# Design review: an antibody Fv against a Saccharopolyspora ferredoxin

The starting design was an antibody Fv that laid its long CDR-H3 across a ferredoxin from Saccharopolyspora, with CDR-H2 and the light-chain loops on either side. All structures and binding effects described here were inferred by computation, and none was observed experimentally.

Target sequence: MRVTIDVQKCVGAGQCVFAAGDVFDQDDADGTVRLLAGGHDAAVSAGHEEAVLEAARLCPSGAVTVTT

Starting design: VH: QVQLQESGPGLVKPSETLSLTCTVSGGSSSINKYPLGWIRQPPGKGLEWIGSILMSRKTFYNPSLKSRVTISVDTSKNQFSLKMNSMTAADTAVYYCARGIEVRRGGRPVVLLDLFAYWGQGTLVTVSS VL: QSALTQPPSVSGAPGQRVAISCTGSSANIGGGGFVHWYQQLPRTAPKLLIYGNTYRASGVPDRFSGSQSGTSASLVITGLQPEDEADYFCQSLDITSLANVFGTGTKVTVL

Folding the sequences together gives this model.
């Protein structure tokens, strides 16, 4: 599983970071989503897949997408 | 302790514009890192969210009020404000300002758009001629 | 936009258990947002009790607990005390409109 973020689509609601705090971080200045692994695309560890799927469903702007 | 205080007129005439200011003081009182919101409560009734302004300064408003509401921030005074145009008797309510809080999930700090931990005492605004 | 539905009132004797339901839709509780709960004592501002469905705010006694299932959430008070007599509101984010939605409110009466 891979996760991709689009910071330009992120409104800074914090929902996906709250859902999957071991994968995502929130920017201190504008509240937008970041990957803890860095960059805009990362592999998802097996133990985090369900939380990442929930975060993608909870993202109100579509800033978080998942591919298999 | 973080404290919030609403200020503005207690009486507004119909069709006029309400202007309220919230001053944030005490403790870790910076408004720059938190969502800021306005919520109102008609006497004897429930809470209604008016709108919020985020750290990014994007604004979000209750769709039923959006056409007549503006929220703004003055960081130099540690204040944020509400303007509401075209007031009617139905807008008579206690108006609260509120600020978010940082919570933790998976060891990471997060600030939620919809979570209000600090509230002002509220100010009653009556719309009457 | 619809408020979240709560019963208008619940009551219990001291020491009893009361539960407050909060019913929304797939756009808010069921697929969208986390539920927060506020206590409002007479003539005071709301106070945060529960955030993120189940987490107690700082200083909130463990006799207060929250849960969420489907499109509904519940606040439970065990060991009901006279000081728990207040109004209680749930809140969630509507994902489709990005609007904060409060519940209709529940008055808890201690008999």
């Amino acid at each position: 599983m891979r996760v991709t973020i689009d910071v330009q689509k992120c409104v800074g609601a914090g929902q996906c970071v709250f859902a999957a705090g071991d994968v995502f971080d929130q920017d201190d200045a504008d509240g937008t989503v970041r990957l803890l692994a860095g960059g805009h695309d990362a592999a998802v560890s097996a133990g985090h897949e369900e939380a990442v799927l929930e975060a993608a469903r909870l993202c109100p702007s579509g800033a978080v997408t998942v591919t298999t | 302790q973080v404290q919030l205080q609403e200020s503005g007129p207690g009486l507004v005439k119909p069709s006029e514009t309400l202007s309220l200011t919230c001053t944030v003081s005490g403790g870790s009182s910076s408004i720059n890192k938190y969502p800021l919101g306005w919520i109102r409560q008609p006497p004897g009734k429930g809470l209604e969210w008016i709108g919020s302004i985020l750290m990014s300064r994007k604004t979000f408003y209750n769709p039923s009020l959006k056409s007549r509401v503006t929220i703004s921030v003055d960081t130099s005074k540690n204040q944020f404000s509400l303007k509401m145009n075209s007031m009617t008797a139905a807008d008579t309510a206690v108006y609260y300002c509120a600020r978010g809080i940082e919570v933790r999930r998976g060891g990471r700090p997060v600030v939620l758009l919809d979570l209000f931990a600090y509230w002002g005492q509220g100010t009653l605004v009556t719309v009457s001629s | 936009q619809s408020a979240l539905t709560q019963p208008p009132s619940v009551s219990g004797a001291p020491g009893q258990r009361v539960a407050i339901s909060c019913t929304g839709s797939s756009a808010n509780i069921g697929g969208g947002g986390f539920v927060h709960w506020y206590q409002q004592l007479p003539r005071t501002a709301p106070k945060l009790l529960i955030y993120g469905n189940t987490y107690r705010a700082s200083g909130v006694p463990d006799r207060f607990s929250g849960s969420q299932s489907g499109t509904s959430a519940s606040l439970v008070i065990t060991g009901l005390q006279p000081e728990d007599e207040a109004d209680y509101f749930c809140q969630s984010l509507d994902i489709t409109s990005l609007a904060n939605v409060f519940g209709t409110g529940t008055k808890v009466t201690v008999l």

Numbering runs sequentially along each chain, not by an antibody scheme. Binder residues are marked VH or VL, and unmarked residues belong to the target.

The target's Phe18, on a helix, was surrounded by VH Val103, Arg105, Val110 and Leu112 and by VL Phe34, Tyr51 and Tyr55. CDR-H3 also hydrogen-bonded to Ala13, Gln15 and Gln26. CDR-H2 lay against Val11 and Asp30, and CDR-L3 reached Pro60. This design was the first baseline, meaning the best so far, against which each round was judged.

## Round 1: VH L112Y and VL G52A

Together, VH L112Y and VL G52A likely disfavored complex formation, and strongly. VH Leu112 in CDR-H3 had packed against Gly14, Gln15 and Phe18, while VL Gly52 in CDR-L2 had grazed Phe18. The variant could not be placed reliably on the target, so its contacts were unknown. Tyrosine may have been too large for the leucine's space, though this round could not separate the replacements.

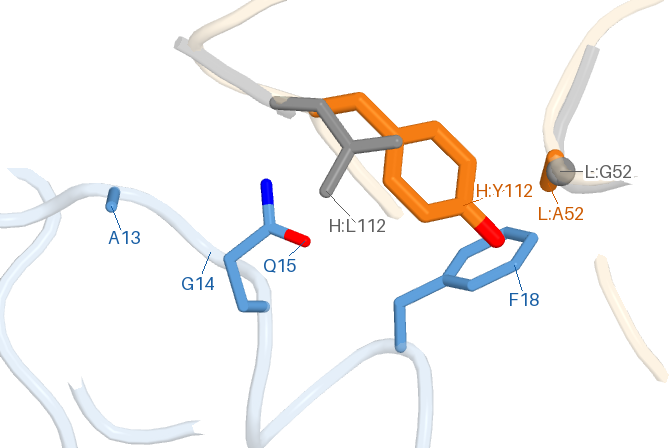
VH L112Y and VL G52A laid onto the earlier pose near Gly14, Gln15 and Phe18, with old side chains gray, new ones orange and target residues blue. The close-ups each come from a single predicted structure, whose polar contacts are dashed; the text counts only contacts that most of the models share.

## Round 2: VH M55T, VH L112Y and VL Y55N

With VH M55T, VH L112Y and VL Y55N, predicted affinity fell sharply. Again no dependable pose emerged. VH Met55 in CDR-H2 had rested on Asp30 and VL Tyr55 in CDR-L2 on Phe18, and both became smaller, polar residues. VH L112Y, shared with round 1, was the natural suspect, but it was never tried alone.

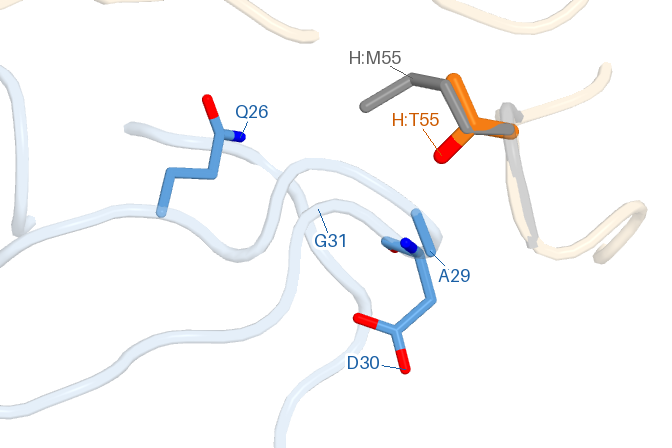
VH M55T laid onto the earlier pose near Gln26, Ala29, Asp30 and Gly31.

## Round 3: VH R108H and VL G32M

The VH R108H and VL G32M replacements reduced predicted affinity. VH Arg108 in CDR-H3 had packed on Gly21 and Leu36, whereas histidine hydrogen-bonded to Gly21 and Asp22. In CDR-L1, VL Met32 leaned on Arg57 and Leu58, where glycine had only brushed Leu58. Meanwhile VH Leu112 and Asp114 lost their hold on Gln15, suggesting that gains at the rim came at the center's expense.

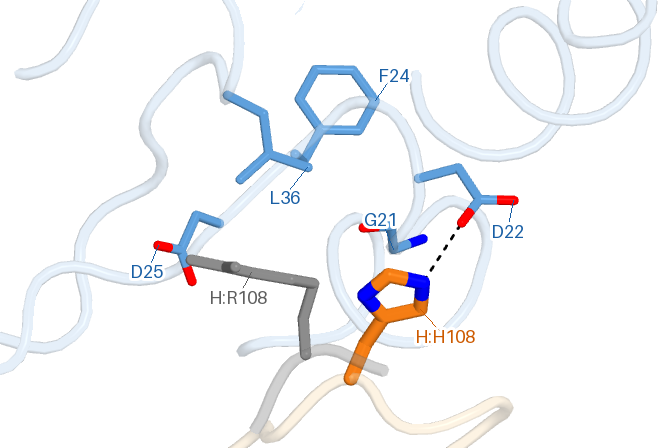
VH R108H with Gly21, Asp22, Asp25 and Leu36.

## Round 4: VH S56M

VH S56M likely favored complex formation, and it became part of the baseline. The contacts did not explain why. In CDR-H2, serine had packed on Asp30, yet methionine made no lasting contact, and VH Phe60 left Val11. An indirect effect on the loop's shape was possible.

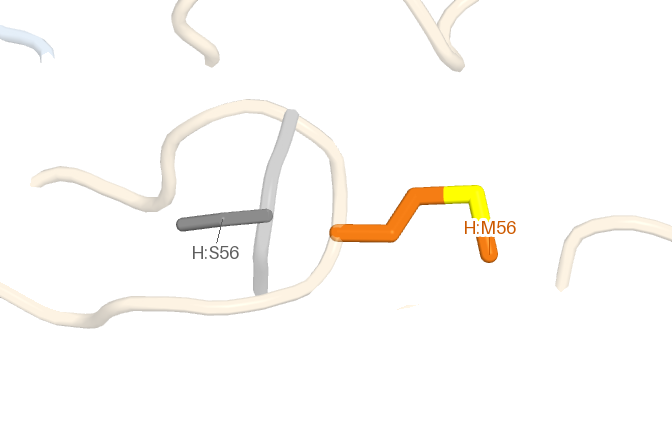
VH S56M, with the old binder laid onto the new pose and no target residue close enough to draw.

## Round 5: VH R104Y and VL F34Q

Where VH R104Y and VL F34Q were made, computed affinity slipped. VL Phe34 in CDR-L1 had covered Phe18, Ala19 and Leu58, but glutamine kept only Phe18. In CDR-H3, VH Tyr104 lost arginine's faint touch on Phe18, and VH Arg108 lost a salt bridge to Asp25. Removing a ring from a nonpolar patch was a plausible cause, though not an isolated one.

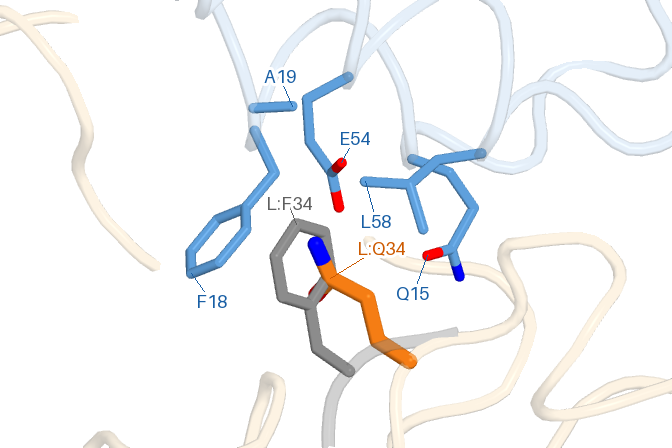
VL F34Q with Phe18, Ala19, Glu54 and Leu58.

## Round 6: VL G52A

The VL G52A replacement was about neutral for predicted affinity and was not kept. The added methyl group packed on Phe18 and new hydrogen bonds appeared elsewhere, but VH Leu112 drew away from Gln15 and Phe18. These changes may have cancelled. Alanine's harmlessness here pointed further toward VH L112Y as the trouble in round 1.

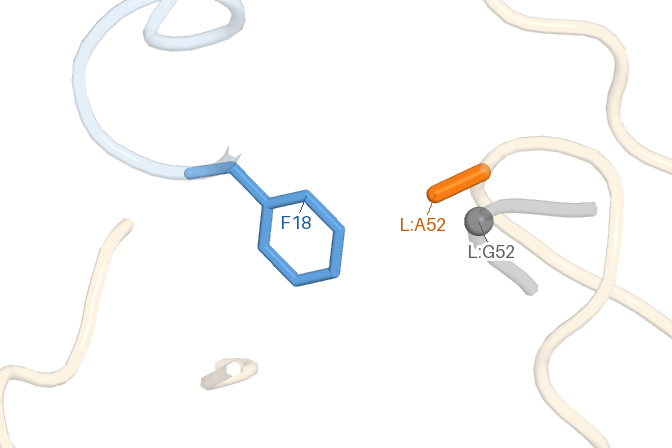
VL G52A beside Phe18.

## Round 7: VL L93W

VL L93W likely disfavored complex formation. In CDR-L3, leucine had packed on Gln15, while tryptophan lay against Pro60 instead, and neighboring VL Leu98 lost Val11. The large indole probably fitted poorly and disturbed the loop.

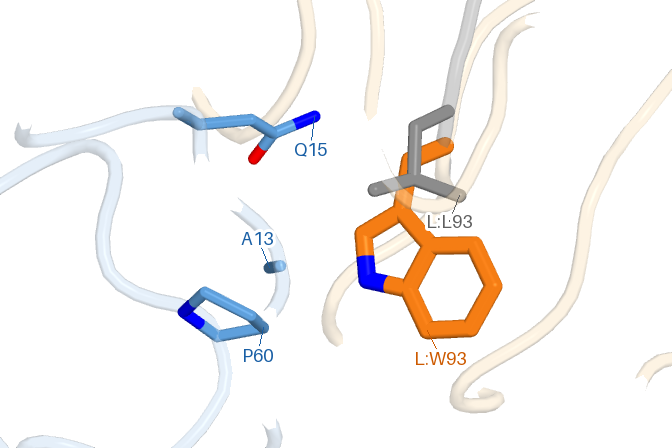
VL L93W with Ala13, Gln15 and Pro60.

## Round 8: VH R105K and VL L93I

With VH R105K and VL L93I, modelled affinity was roughly preserved, and the baseline stood. In CDR-H3, lysine still packed on Phe18 and hydrogen-bonded to its backbone, but lacked the salt bridge arginine had made to Glu54. VL Ile93 no longer held Gln15. Neither lost contact seemed essential, although new bonds from VH Arg108 to the Gly21 and Phe24 backbone may have compensated.

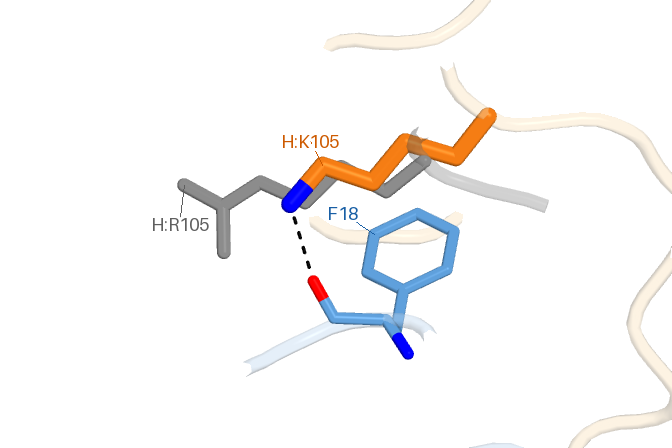
VH R105K beside Phe18, with the old binder laid onto the new pose.

## Round 9: VH L54P, VH L112V and VL L93V

The VH L54P, VH L112V and VL L93V replacements greatly reduced predicted affinity. All shortened a leucine. VH Val112 kept Phe18 but lost Gly14 and Gln15, VL Val93 scarcely reached Gln15, and VH Pro54 in CDR-H2 only skimmed the Gly12 that leucine had packed on. Thinner packing and proline's backbone constraint could both have contributed.

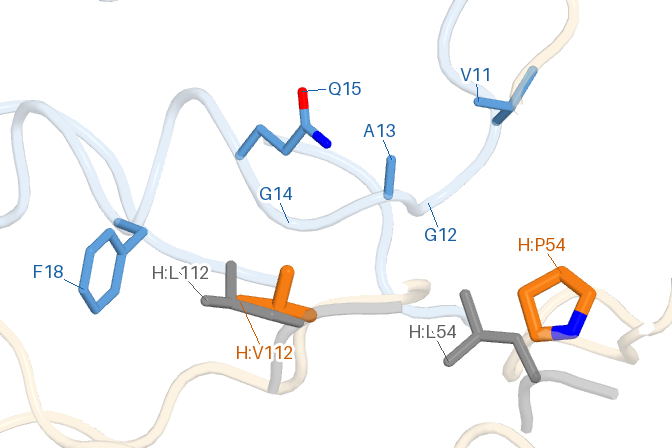
VH L112V and VH L54P with Val11, Gly12, Gly14, Gln15 and Phe18.

## Round 10: VH L54I and VH R104G

VH L54I with VH R104G likely disfavored complex formation. Isoleucine loosened the contact with Gly12, while position 104 stayed marginal to Phe18. Such small shifts explained little. Glycine may have made CDR-H3 more flexible, or the branched isoleucine may have suited CDR-H2 poorly.

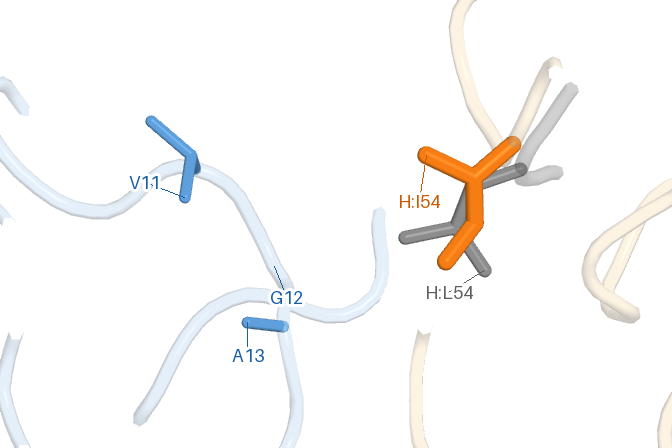
VH L54I with Val11, Gly12 and Ala13.

## Round 11: VL F34Y and VL L98F

Where VL F34Y and VL L98F were made, predicted affinity climbed, and both joined the baseline. VL Tyr34 kept a ring on Phe18 and Leu58, gave up Ala19 and added a hydrogen bond to Glu54. Unlike the earlier glutamine, it offered polarity while retaining aromatic packing. In CDR-L3, VL Phe98 extended leucine's contact from Val11 to Ala13. Either or both could have produced the gain.

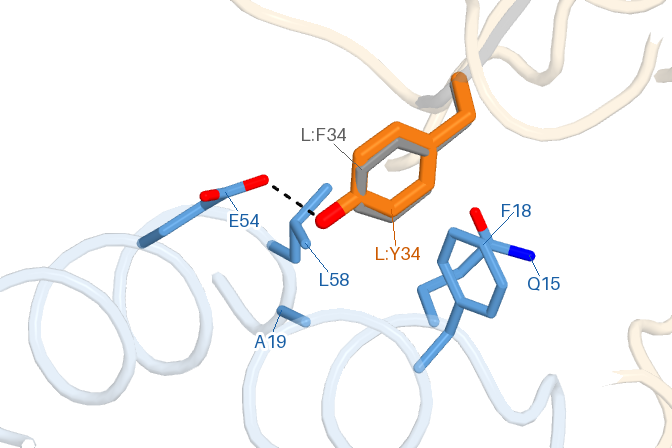
VL F34Y with Phe18, Ala19, Glu54 and Leu58.

## Round 12: VH M55R

The VH M55R replacement left predicted affinity about the same, so the baseline did not change. Arginine kept methionine's packing on Asp30 and Gly31 and added a hydrogen bond to the Asp28 backbone. A positive charge seemed suited to this acidic loop, but losses elsewhere, including the VH Arg105 salt bridge to Glu54, may have offset it.

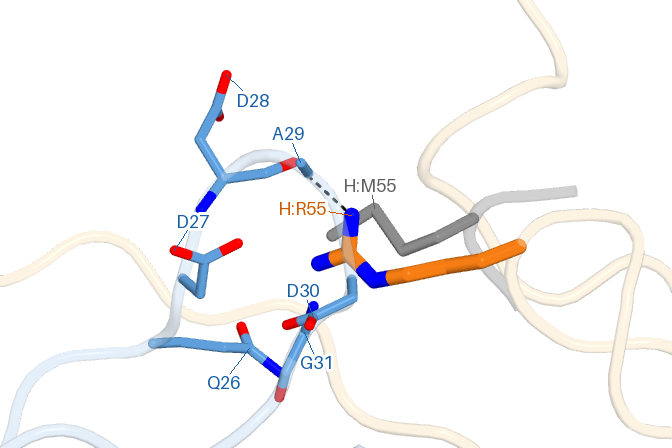
VH M55R with Asp28, Asp30 and Gly31.

## Round 13: VH M55R and VL G32Y

VH M55R with VL G32Y likely disfavored complex formation. The arginine behaved as before, which implicated the tyrosine. Like methionine in round 3, it packed on Arg57 and Leu58, and this time VL Ile95 lost Pro60. CDR-L1 may have needed glycine's small size or backbone freedom here.

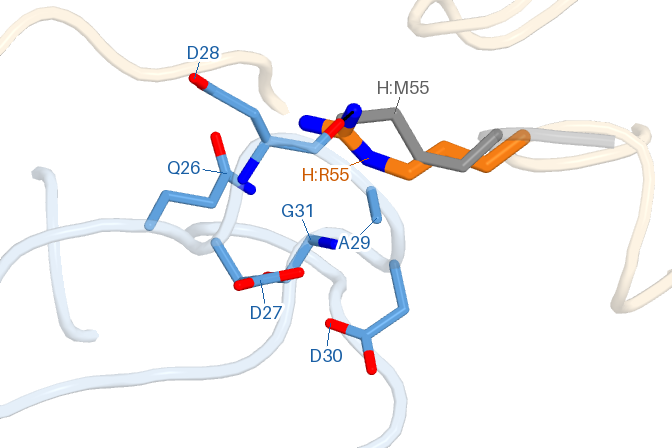
VH M55R near Asp28, Asp30 and Gly31.

## Round 14: VH M55R and VH G107Y

With VH M55R and VH G107Y, computed affinity climbed, and both were carried forward. The arginine repeated its contacts. In CDR-H3, VH Tyr107 made no persistent contact, where glycine had grazed Gly21 and Asp22. Elsewhere, VH Lys33 gained a salt bridge to Asp28 and VH Arg108 packed on Val17, while VH Arg105 traded Glu54 for the Phe18 backbone. Since arginine alone had been neutral, the tyrosine apparently mattered, perhaps by reshaping the loop. Whether it needed the arginine was untested.

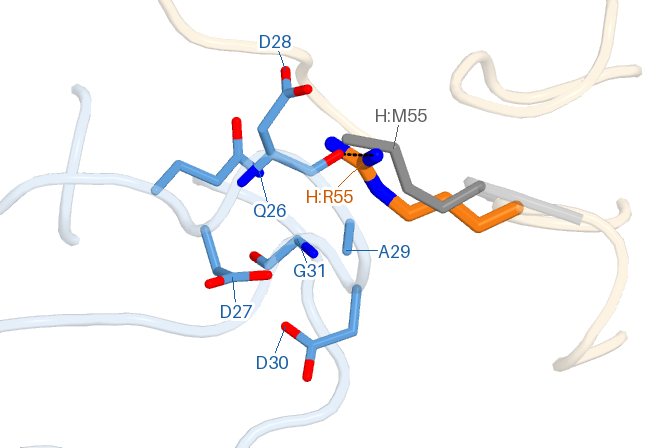
VH M55R alongside Asp28, Asp30 and Gly31.

## Round 15: VH L54D, VL V35I and VL T96I

The VH L54D, VL V35I and VL T96I replacements enhanced predicted affinity and entered the baseline. VH Asp54 gave up packing on Gly12 and only grazed Val11, so the leucine's contact was evidently dispensable here. VL position 35 in CDR-L1 remained off the target, and VL position 96 in CDR-L3 still just brushed Pro60. VH Met56 gained Asp30, but the contacts gave no clear explanation, and no single replacement could be credited.

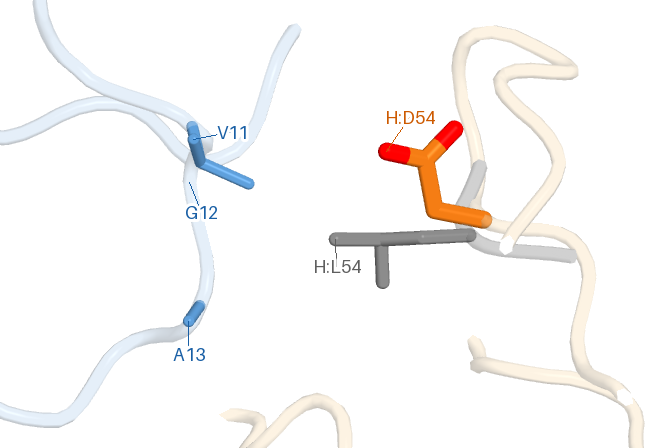
VH L54D with Val11, Gly12 and Ala13.

## The final design

Round 15 gave the best design, with a confidently modelled interface and predicted binding far better than the start. It carried VH L54D, M55R, S56M and G107Y, and VL F34Y, V35I, T96I and L98F.

Final design: VH: QVQLQESGPGLVKPSETLSLTCTVSGGSSSINKYPLGWIRQPPGKGLEWIGSIDRMRKTFYNPSLKSRVTISVDTSKNQFSLKMNSMTAADTAVYYCARGIEVRRGYRPVVLLDLFAYWGQGTLVTVSS VL: QSALTQPPSVSGAPGQRVAISCTGSSANIGGGGYIHWYQQLPRTAPKLLIYGNTYRASGVPDRFSGSQSGTSASLVITGLQPEDEADYFCQSLDIISFANVFGTGTKVTVL

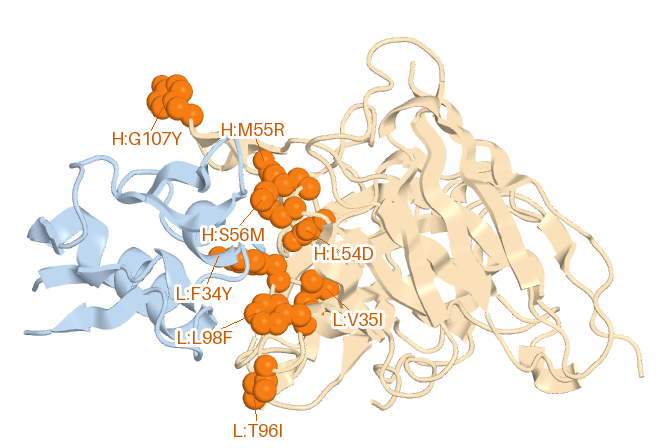
The whole final complex, with the target pale blue, the binder pale orange and side chains that differ from the start as orange spheres.

## What this target wants

The predictions favored a snug, largely nonpolar enclosure for Phe18 and its helix. VH Val103, Val110 and Leu112 supplied aliphatic packing, and VL Tyr34, Tyr51 and Tyr55 supplied rings, with VL Tyr34 also bonding to Glu54. VH position 105 accepted arginine or lysine. CDR-H3 was anchored by hydrogen bonds from VH Val111 to Gln26, VH Leu113 to Ala13 and VH Asp114 to Gln15.

Toward the edges, the best model placed basic side chains against acidic ones, with VH Arg108 at Asp25 and VH Lys33 and Arg55 around Asp28, though VH Arg55 alone brought no gain. Hydrophobic residues suited the other patches, with VL Phe98 on Val11 and Ala13 and VL Ile95 on Leu58 and Pro60.

The predictions disfavored tryptophan at VL 93. They also went against variants with tyrosine or valine at VH 112, bulk at VL 32, glutamine at VL 34, histidine at VH 108 or a replaced VH Arg104, although each of those came with other changes. Extra contacts did not reliably improve predicted binding, and some gains came from residues that hardly met the target.